# Substitutions in a minibinder against a Planctomycetia SRPBCC protein

The binder covered a surface of helices, loops and one strand on an SRPBCC domain-containing protein from Planctomycetia, where aromatic and other hydrophobic side chains lay among charged ones. All structures and binding changes were computed from modelled interfaces, not measured.

Target sequence, possibly a single domain: MSELKTFEIGCVQYELEIEIKADRTVVWKALIEQPDRWWLPDFRMVDEASTVEFDVRPGGHGLIESRDGGGFLVWYTIQFYQPDEFKIYLVGNVAPDWGGPSTSNLCLSLDRRGDGSVLKLSDTHHGHVSEAYMGSLKDGWAKLFGEGLRRHVESVD

Starting binder, 67 residues: SVVYDAWELMFMASMTPEEFRAMVRAMSPKERRQLDEYLADQLENGRFPTPHMRRIVQKIYDKLQAQ

Predicted complex (target, then binder):
């Protein structure tokens, strides 16, 4: 019989901006319709050969990574989806094994910036969180969007 | 003992050789030893939360040995 395990809880937020040399409509299409094309292999959790997709339908499954005949990971469910304003708000749960238990409120939006776009990301975790974990997560998203999404979009002509 | 979360491991695996080398150079000998021992132990004895995480840990370990 295991002892009760107690977690200290808090709330931590970080923000990022990723400048992308492409129109918001092009970036949005890649973000929402093409996650499998820019989600870096080392950031796949289910399997190297998994697929990543958004199901943005009302009541849809959200951002899902899956492998045929294997497991799946619901990265996020969708709280708010307003494509006309280039906004998507996501909610994700983090298991204890992955640095939780905690809940992420991940808000993404695209604004115009110069001749291109800026992807604005706000990520707020509440529950069991640490500044070290949040720093790692911030660096991870910066790489995934900066090297994954940005490179994909900017290399497409 | 030191424990690394999945995001830290994925980030380290994703580093370019130059980024990884810079990280290792900034570590104390103790920190480098702790990372090496953690990775080796996970590869030998670890339980991985997903099928891919062993490969991630192996990739980091290989990068560390190449230093």
């Amino acid at each position: 019989m295991s002892e009760l395990k107690t977690f200290e809880i808090g709330c931590v937020q970080y923000e990022l901006e990723i400048e992308i040399k492409a129109d918001r409509t092009v970036v949005w299409k890649a973000l929402i319709e093409q996650p499998d094309r820019w989600w870096l292999p080392d950031f796949r959790m289910v399997d190297e050969a998994s697929t990543v997709e958004f199901d943005v339908r009302p009541g849809g499954h959200g951002l899902i990574e899956s492998r045929d005949g294997g497991g799946f990971l619901v990265w996020y469910t969708i709280q708010f989806y307003q494509p006309d304003e280039f906004k998507i708000y996501l909610v994700g749960n983090v298991a204890p094994d992955w640095g939780g238990p905690s809940t992420s409120n991940l808000c993404l939006s695209l604004d115009r910036r110069g001749d291109g776009s800026v992807l604005k990301l706000s990520d707020t975790h509440h529950g069991h969180v640490s500044e070290a974990y949040m720093g790692s997560l911030k660096d991870g998203w910066a790489k995934l969007f900066g090297e994954g999404l940005r490179r994909h979009v900017e290399s497409v002509d | 003992s030191v424990v690394y979360d999945a995001w830290e491991l994925m980030f380290m695996a994703s580093m370019t050789p130059e980024e990884f080398r810079a990280m290792v150079r900034a570590m104390s000998p103790k920190e480098r030893r702790q990372l090496d021992e953690y990775l080796a132990d996970q590869l030998e004895n670890g339980r991985f939360p997903t099928p891919h995480m062993r490969r991630i840990v192996q990739k980091i370990y290989d990068k560390l040995q190449a230093q």

Substitutions were made in the binder, always on the best design so far (the current lead), beginning with this sequence.

## 1. D5P, M10A, F11E, H52Q

Adding these substitutions was predicted to weaken binding, and the complex could not be modelled reliably. Binder F11, in the first helix, had rested against target D139 and K143, and M10 against target D42, F43 and M45. Losing both hydrophobic side chains may have been costly, although no substitution was isolated.

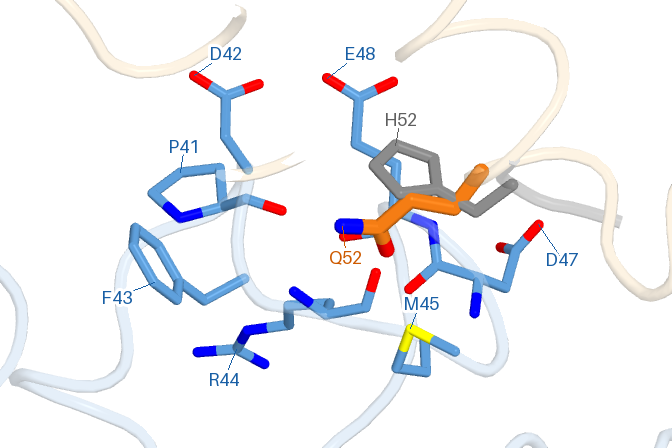
H52Q is overlaid on the earlier pose near target M45, D47 and E48, with the old side chain gray, the new one orange and target residues blue. Each close-up shows one of several predicted models, with close polar atoms joined by dashes; the discussion ignores those that don't recur across predictions.

## 2. E8Q, F11K, A13L, S14Q

Modelled with the target, this variant appeared to bind more weakly and had no dependable placement. Binder S14 had touched target F43 and formed a backbone hydrogen bond with target K143. Glutamine may have crowded that spot, while lysine at position 11 could have repelled target K143.

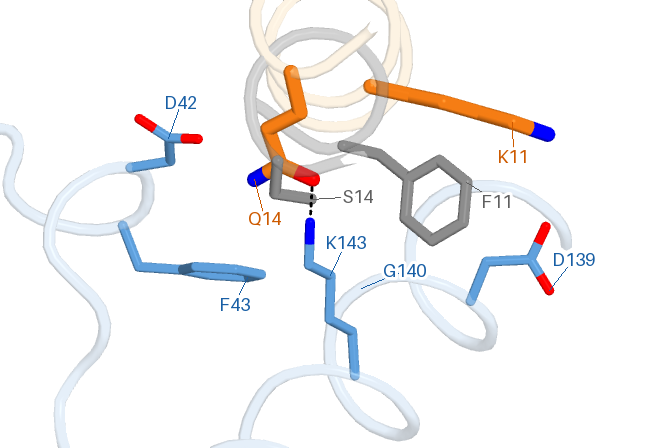
S14Q and F11K are shown near target F43, D139 and K143.

## 3. E8D, F11E, S14D, K59R

Predicted affinity fell behind the current lead, leaving the binder's position uncertain. Arginine could in principle have kept the salt bridge from binder K59 to target D42. The new carboxylates were likelier liabilities, given target D139 beside position 11 and target F43 beside position 14.

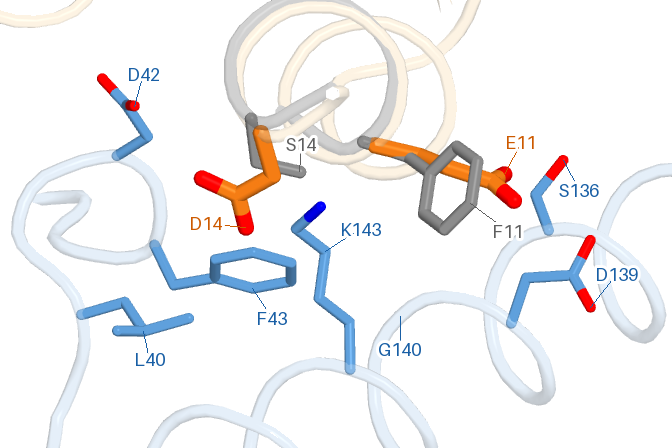
S14D and F11E are superimposed on the earlier pose beside target F43, D139 and K143.

## 4. E8Y, M10F, H52Y, M53L

The prediction here was reduced binding, without a trustworthy complex. Binder M10 and M53 had both contacted target M45, and H52, in the fourth helix, had met target D47 and E48. Rigid or branched replacements may have fitted less readily than the flexible methionines.

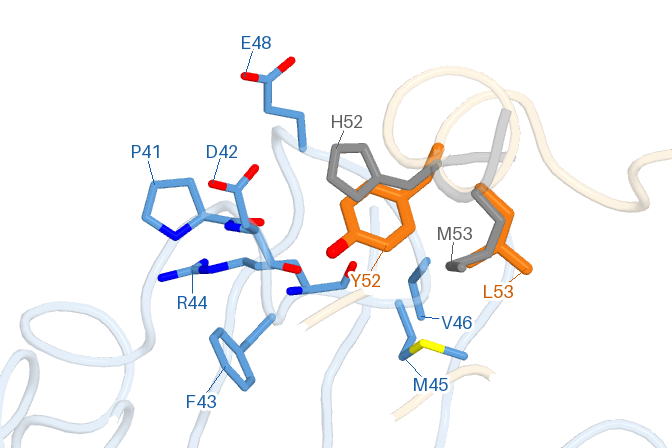
H52Y and M53L are overlaid on the earlier pose near target M45 and E48.

## 5. D5E, F11S, P51A

These changes were expected to loosen binding, and no clear arrangement emerged. Binder D5, in a loop, had touched target Y133, whereas P51 had no consistent partner. Serine at position 11 plausibly offered too little surface to replace the aromatic ring.

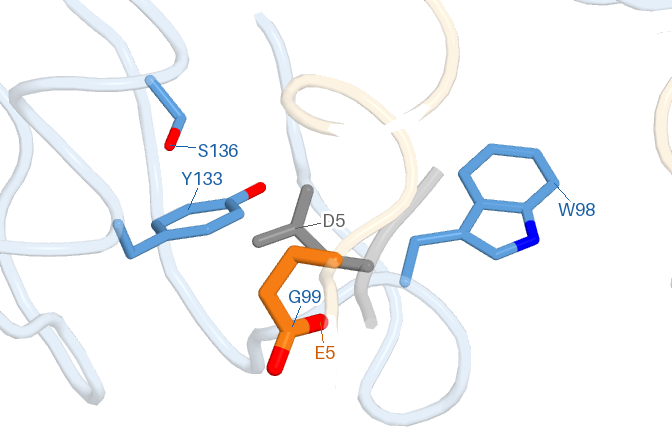
D5E is shown with target W98, Y133 and S136.

## 6. D5G, M10A, F11M, H52R

This variant was modelled as a weaker binder, with its docking unresolved. Methionine kept position 11 hydrophobic, and arginine might have complemented target D47 and E48. Any benefit may have been outweighed by poor fit or by the side-chain surface removed at positions 5 and 10.

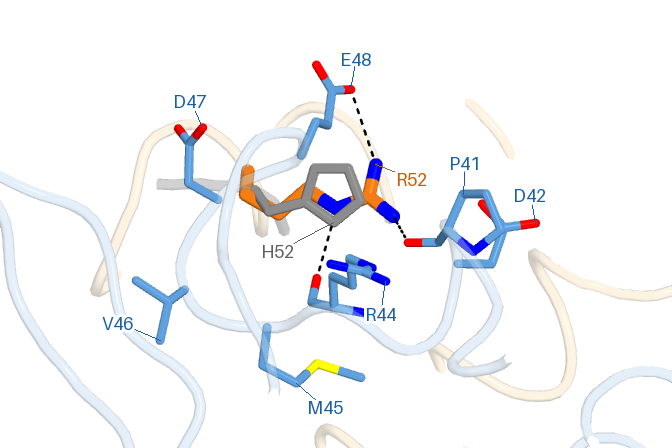
H52R is shown beside target R44, D47 and E48.

## 7. A6G, S14V

Computed affinity trailed the current lead, and the model gave no credible complex. Glycine removed the methyl group with which binder A6 had touched target M45, and valine added branching beside target F43 and K143. Both residues also favor helices less than alanine does, so the first helix may have suffered.

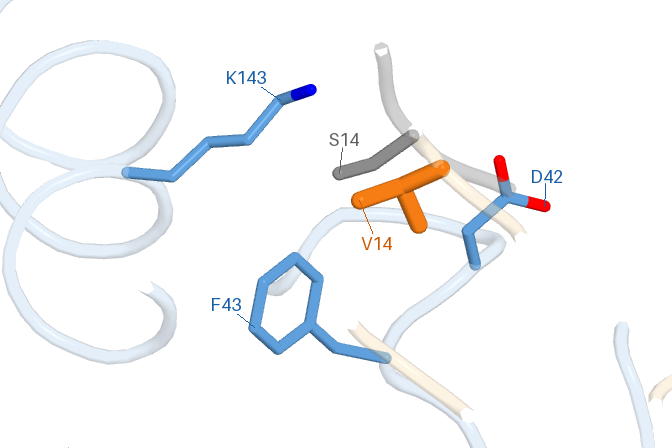
S14V is shown among target D42, F43 and K143.

## 8. D5P, M10A, T16S, H52Q

Predicted binding was about level, and the current lead stayed. Binder P5 reached target G99 as well as Y133, Q52 hydrogen-bonded to the backbone of target R44, and A6 met target W98. Conversely, A10 kept only target M45, while binder M53 and I56 lost their contacts, so gains and losses may have cancelled.

Design 1 shared three of these substitutions. That implicated F11E in its decline, unless T16S, which merely lost a faint contact with target K143, compensated here.

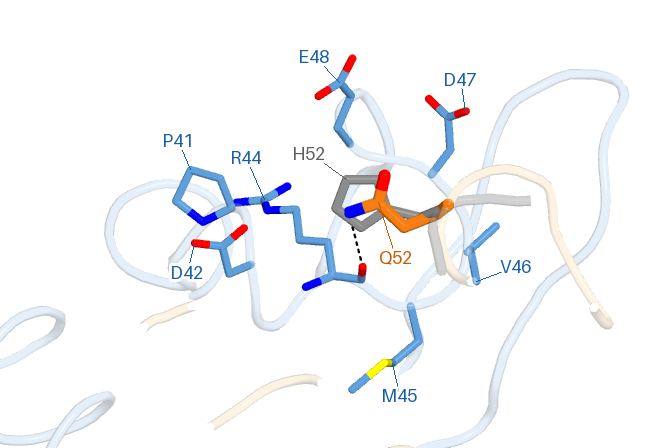
H52Q is shown with target R44, M45, D47 and E48.

## 9. D5E, S14E

Adding this pair was predicted to weaken binding, and the binder could not be placed with confidence. Glutamate at position 14 might have paired with target K143, but it also brought bulk and charge toward target F43. This again suggested limited room, although D5E, beside target Y133, could have contributed.

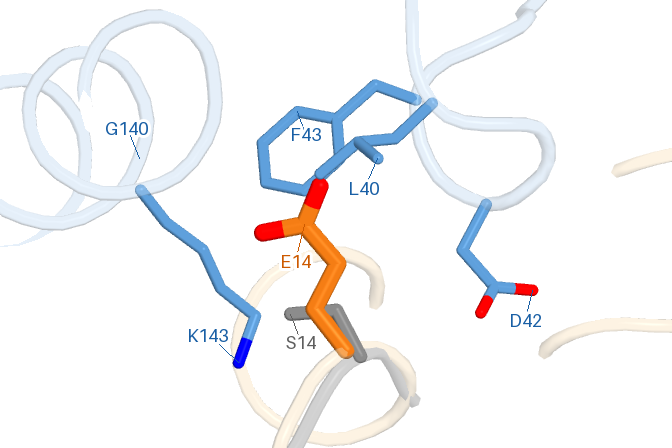
S14E is laid over the earlier pose near target D42, F43 and K143.

## 10. D5V, A6L, A13F

In the model, this variant appeared to bind less well, and its orientation was uncertain. Binder A6 and A13 had lain against target M45 and D42, respectively. Much larger side chains at these sites may have held the helix away from the target.

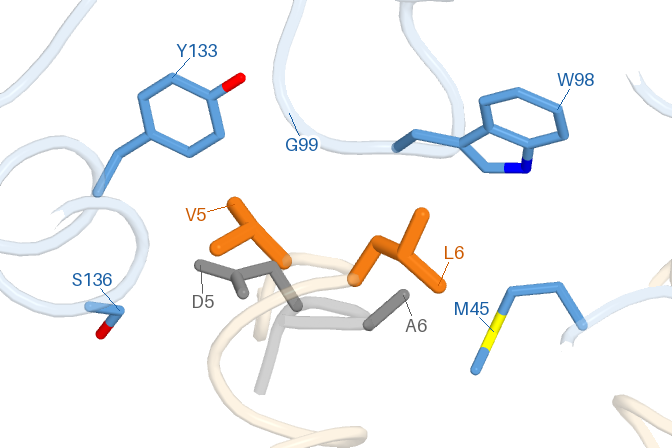
D5V and A6L are shown near target M45, W98 and Y133.

## 11. D5V, A6P, F11L, P51D

Predicted affinity came out far ahead, and this design became the current lead. Binder V5 and P6 kept their predecessors' contacts with target Y133 and M45, respectively, and both reached target W98. L11 lay against target F43, S136 and D139, while D51 stayed off the interface.

Binder W7 gained target L144 and a hydrogen bond to the backbone of target S136, but lost target Y133. The S14 hydrogen bond and the contact between binder P49 and target W98 also disappeared. Compact hydrophobic residues probably seated the helix better, with proline tolerable at its start. No single substitution could be credited, and D5V had also appeared in design 10.

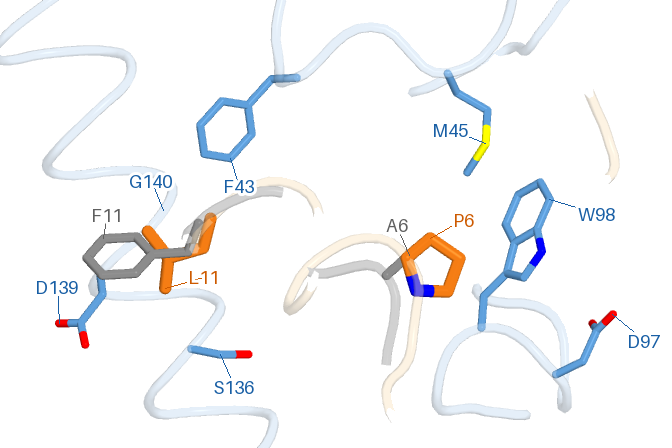
F11L and A6P are shown with target F43, M45, W98 and D139.

## 12. E8N, K30E, I60V

Predicted binding rose, and all three substitutions were carried forward. Binder E8 had only grazed target Y133 and S136, whereas N8 hydrogen-bonded to target S136 and the backbone of target A132. The short, neutral amide seemed well matched to these groups, although its effect was not separated from those of K30E and I60V, both off the interface.

Binder V5 also reached target A132, W7 exchanged target L137 for Y133, and S14 recovered its hydrogen bond.

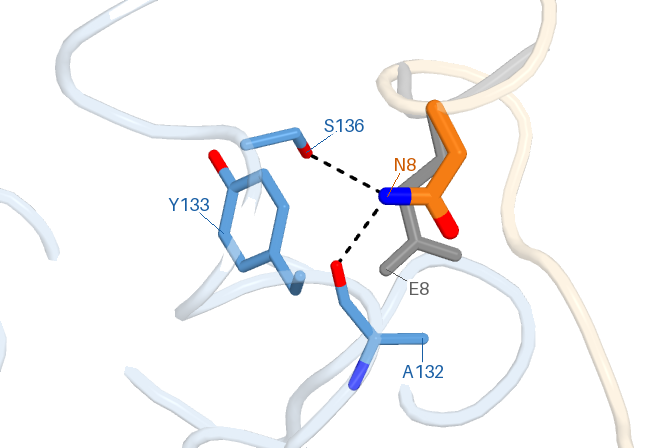
E8N is shown beside target A132, Y133 and S136.

## 13. L11M, H52R

These substitutions were expected to weaken binding greatly, and no reliable complex was obtained. In the current lead, binder L11 touched target F43, S136, D139 and K143, and H52 hydrogen-bonded to the backbone of target P41 and R44. Both replacements had also occurred together in design 6. Shape may have mattered more than hydrophobicity or charge, but the two effects remained inseparable.

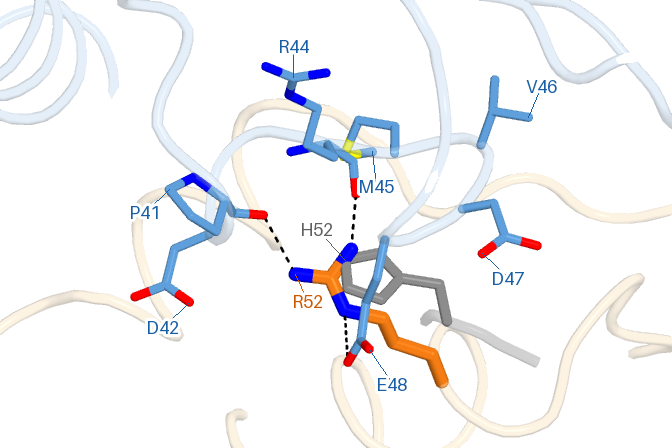
H52R is shown near target P41, R44, D47 and E48.

## 14. W7L, S14H, M53E

This variant was modelled as a much weaker binder, lacking a well-defined position. Binder W7 had nestled among target F43, W75, Y133, S136, G140, W141 and L144, and leucine probably could not fill that pocket. The design also enlarged S14 and placed a charge beside target M45.

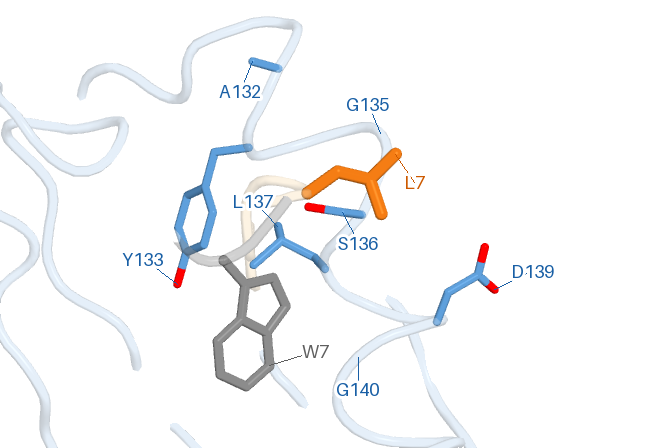
W7L is superimposed on the earlier pose near target Y133, S136 and G140.

## 15. N8M, E19Y, T50R

Computed affinity fell far behind the current lead, with the binding arrangement unresolved. Methionine could not reproduce the side-chain hydrogen bonding of binder N8, nor tyrosine the salt bridge from binder E19 to target K143. Binder T50, in a loop, had bonded to the backbone of target M45. Several polar anchors were thus probably disturbed together.

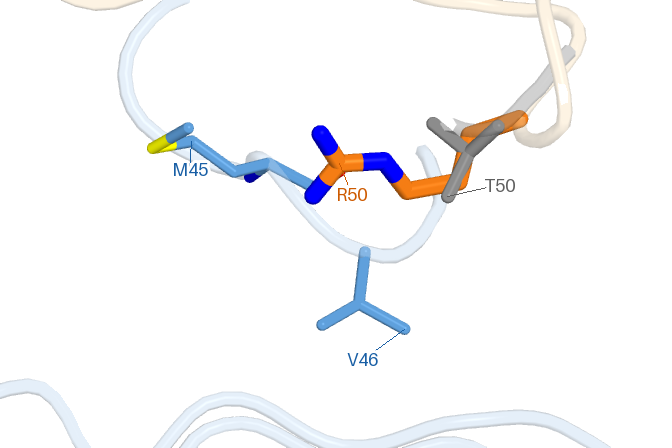
T50R is shown next to target M45 and V46.

## 16. Y4G, S14D, R55E

The prediction was a sharp drop in binding, with no convincing complex. Binder R55 had formed a salt bridge with target D47, which glutamate would be expected to repel. Aspartate again displaced S14, while binder Y4 had only brushed target A132.

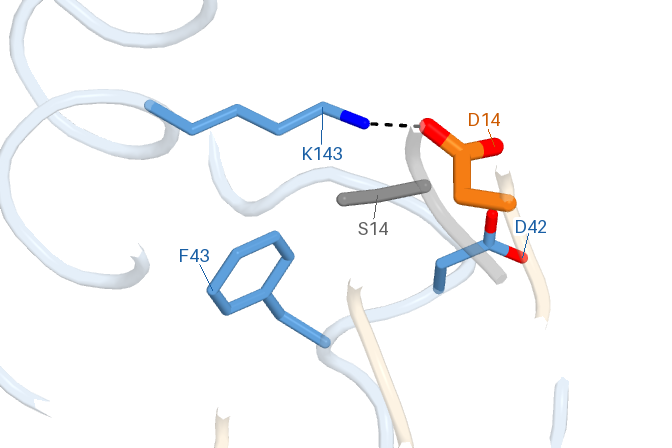
S14D is shown with target D42, F43 and K143.

## 17. R25E, V57T

Adding this pair was predicted to tighten binding, and it became the current lead. Neither position, in the second and fourth helices, consistently touched the target before or after. Binder P49 gained target M45 and V5 lost target A132, but these shifts did not explain the improvement.

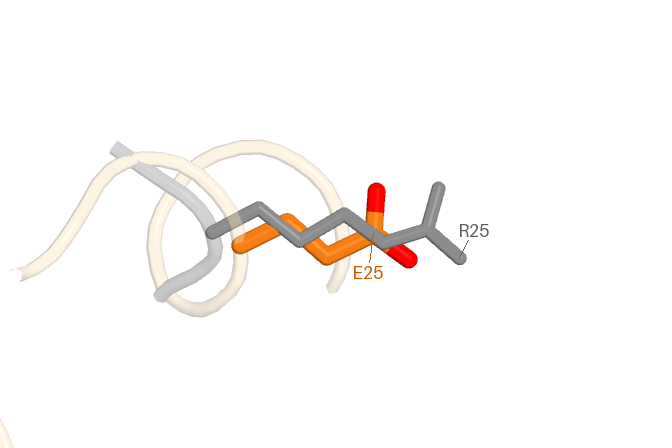
R25E is shown with no target residue close enough to draw.

## 18. V5W, M10K, A13N, P49V

Modelled with the target, this variant seemed a far weaker binder and could not be docked reliably. Binder M10 had contacted target D42, F43, M45 and W75, a mostly hydrophobic site where lysine's charge was probably unwelcome. Tryptophan may also have crowded target W98 and Y133.

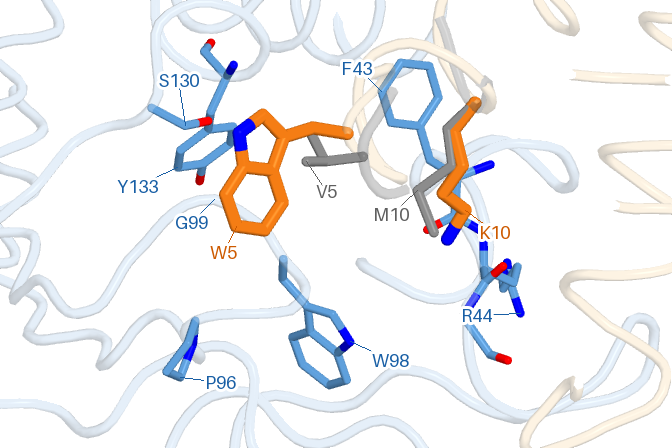
M10K and V5W are overlaid on the earlier pose near target F43, M45, W98 and Y133.

## The final design and the target's preferences

Design 17, which retained the substitutions of designs 11 and 12, was the best overall. Its interface was modelled confidently, and it was predicted to bind far better than the starting binder.

Final sequence: SVVYVPWNLMLMASMTPEEFRAMVEAMSPEERRQLDEYLADQLENGRFPTDHMRRITQKVYDKLQAQ

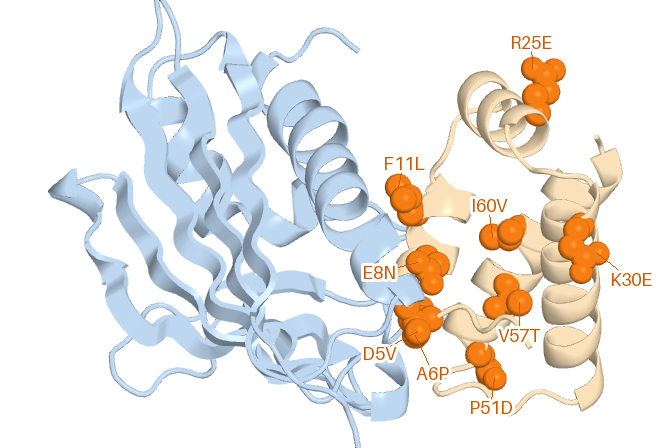
The final complex is shown with the target pale blue, the binder pale orange and side chains that differ from the start as orange spheres.

The predictions favored a first helix anchored by binder W7 in the target's aromatic pocket, with M10 and L11 against target F43, and compact V5 and P6 against target W98. They favored a short amide at position 8 for target A132 and S136, and small residues at positions 13 and 14. Around this core, binder T50 and H52 hydrogen-bonded to the target's loop backbone, M53 touched target M45, and E19, R55 and K59 paired with target K143, E48 and D42, respectively.

The predictions disfavored designs that shrank W7, replaced S14, enlarged A13, put charge at positions 10 or 11, placed arginine at position 52 or reversed the charge of R55. Because every design combined substitutions, these preferences remained inferences.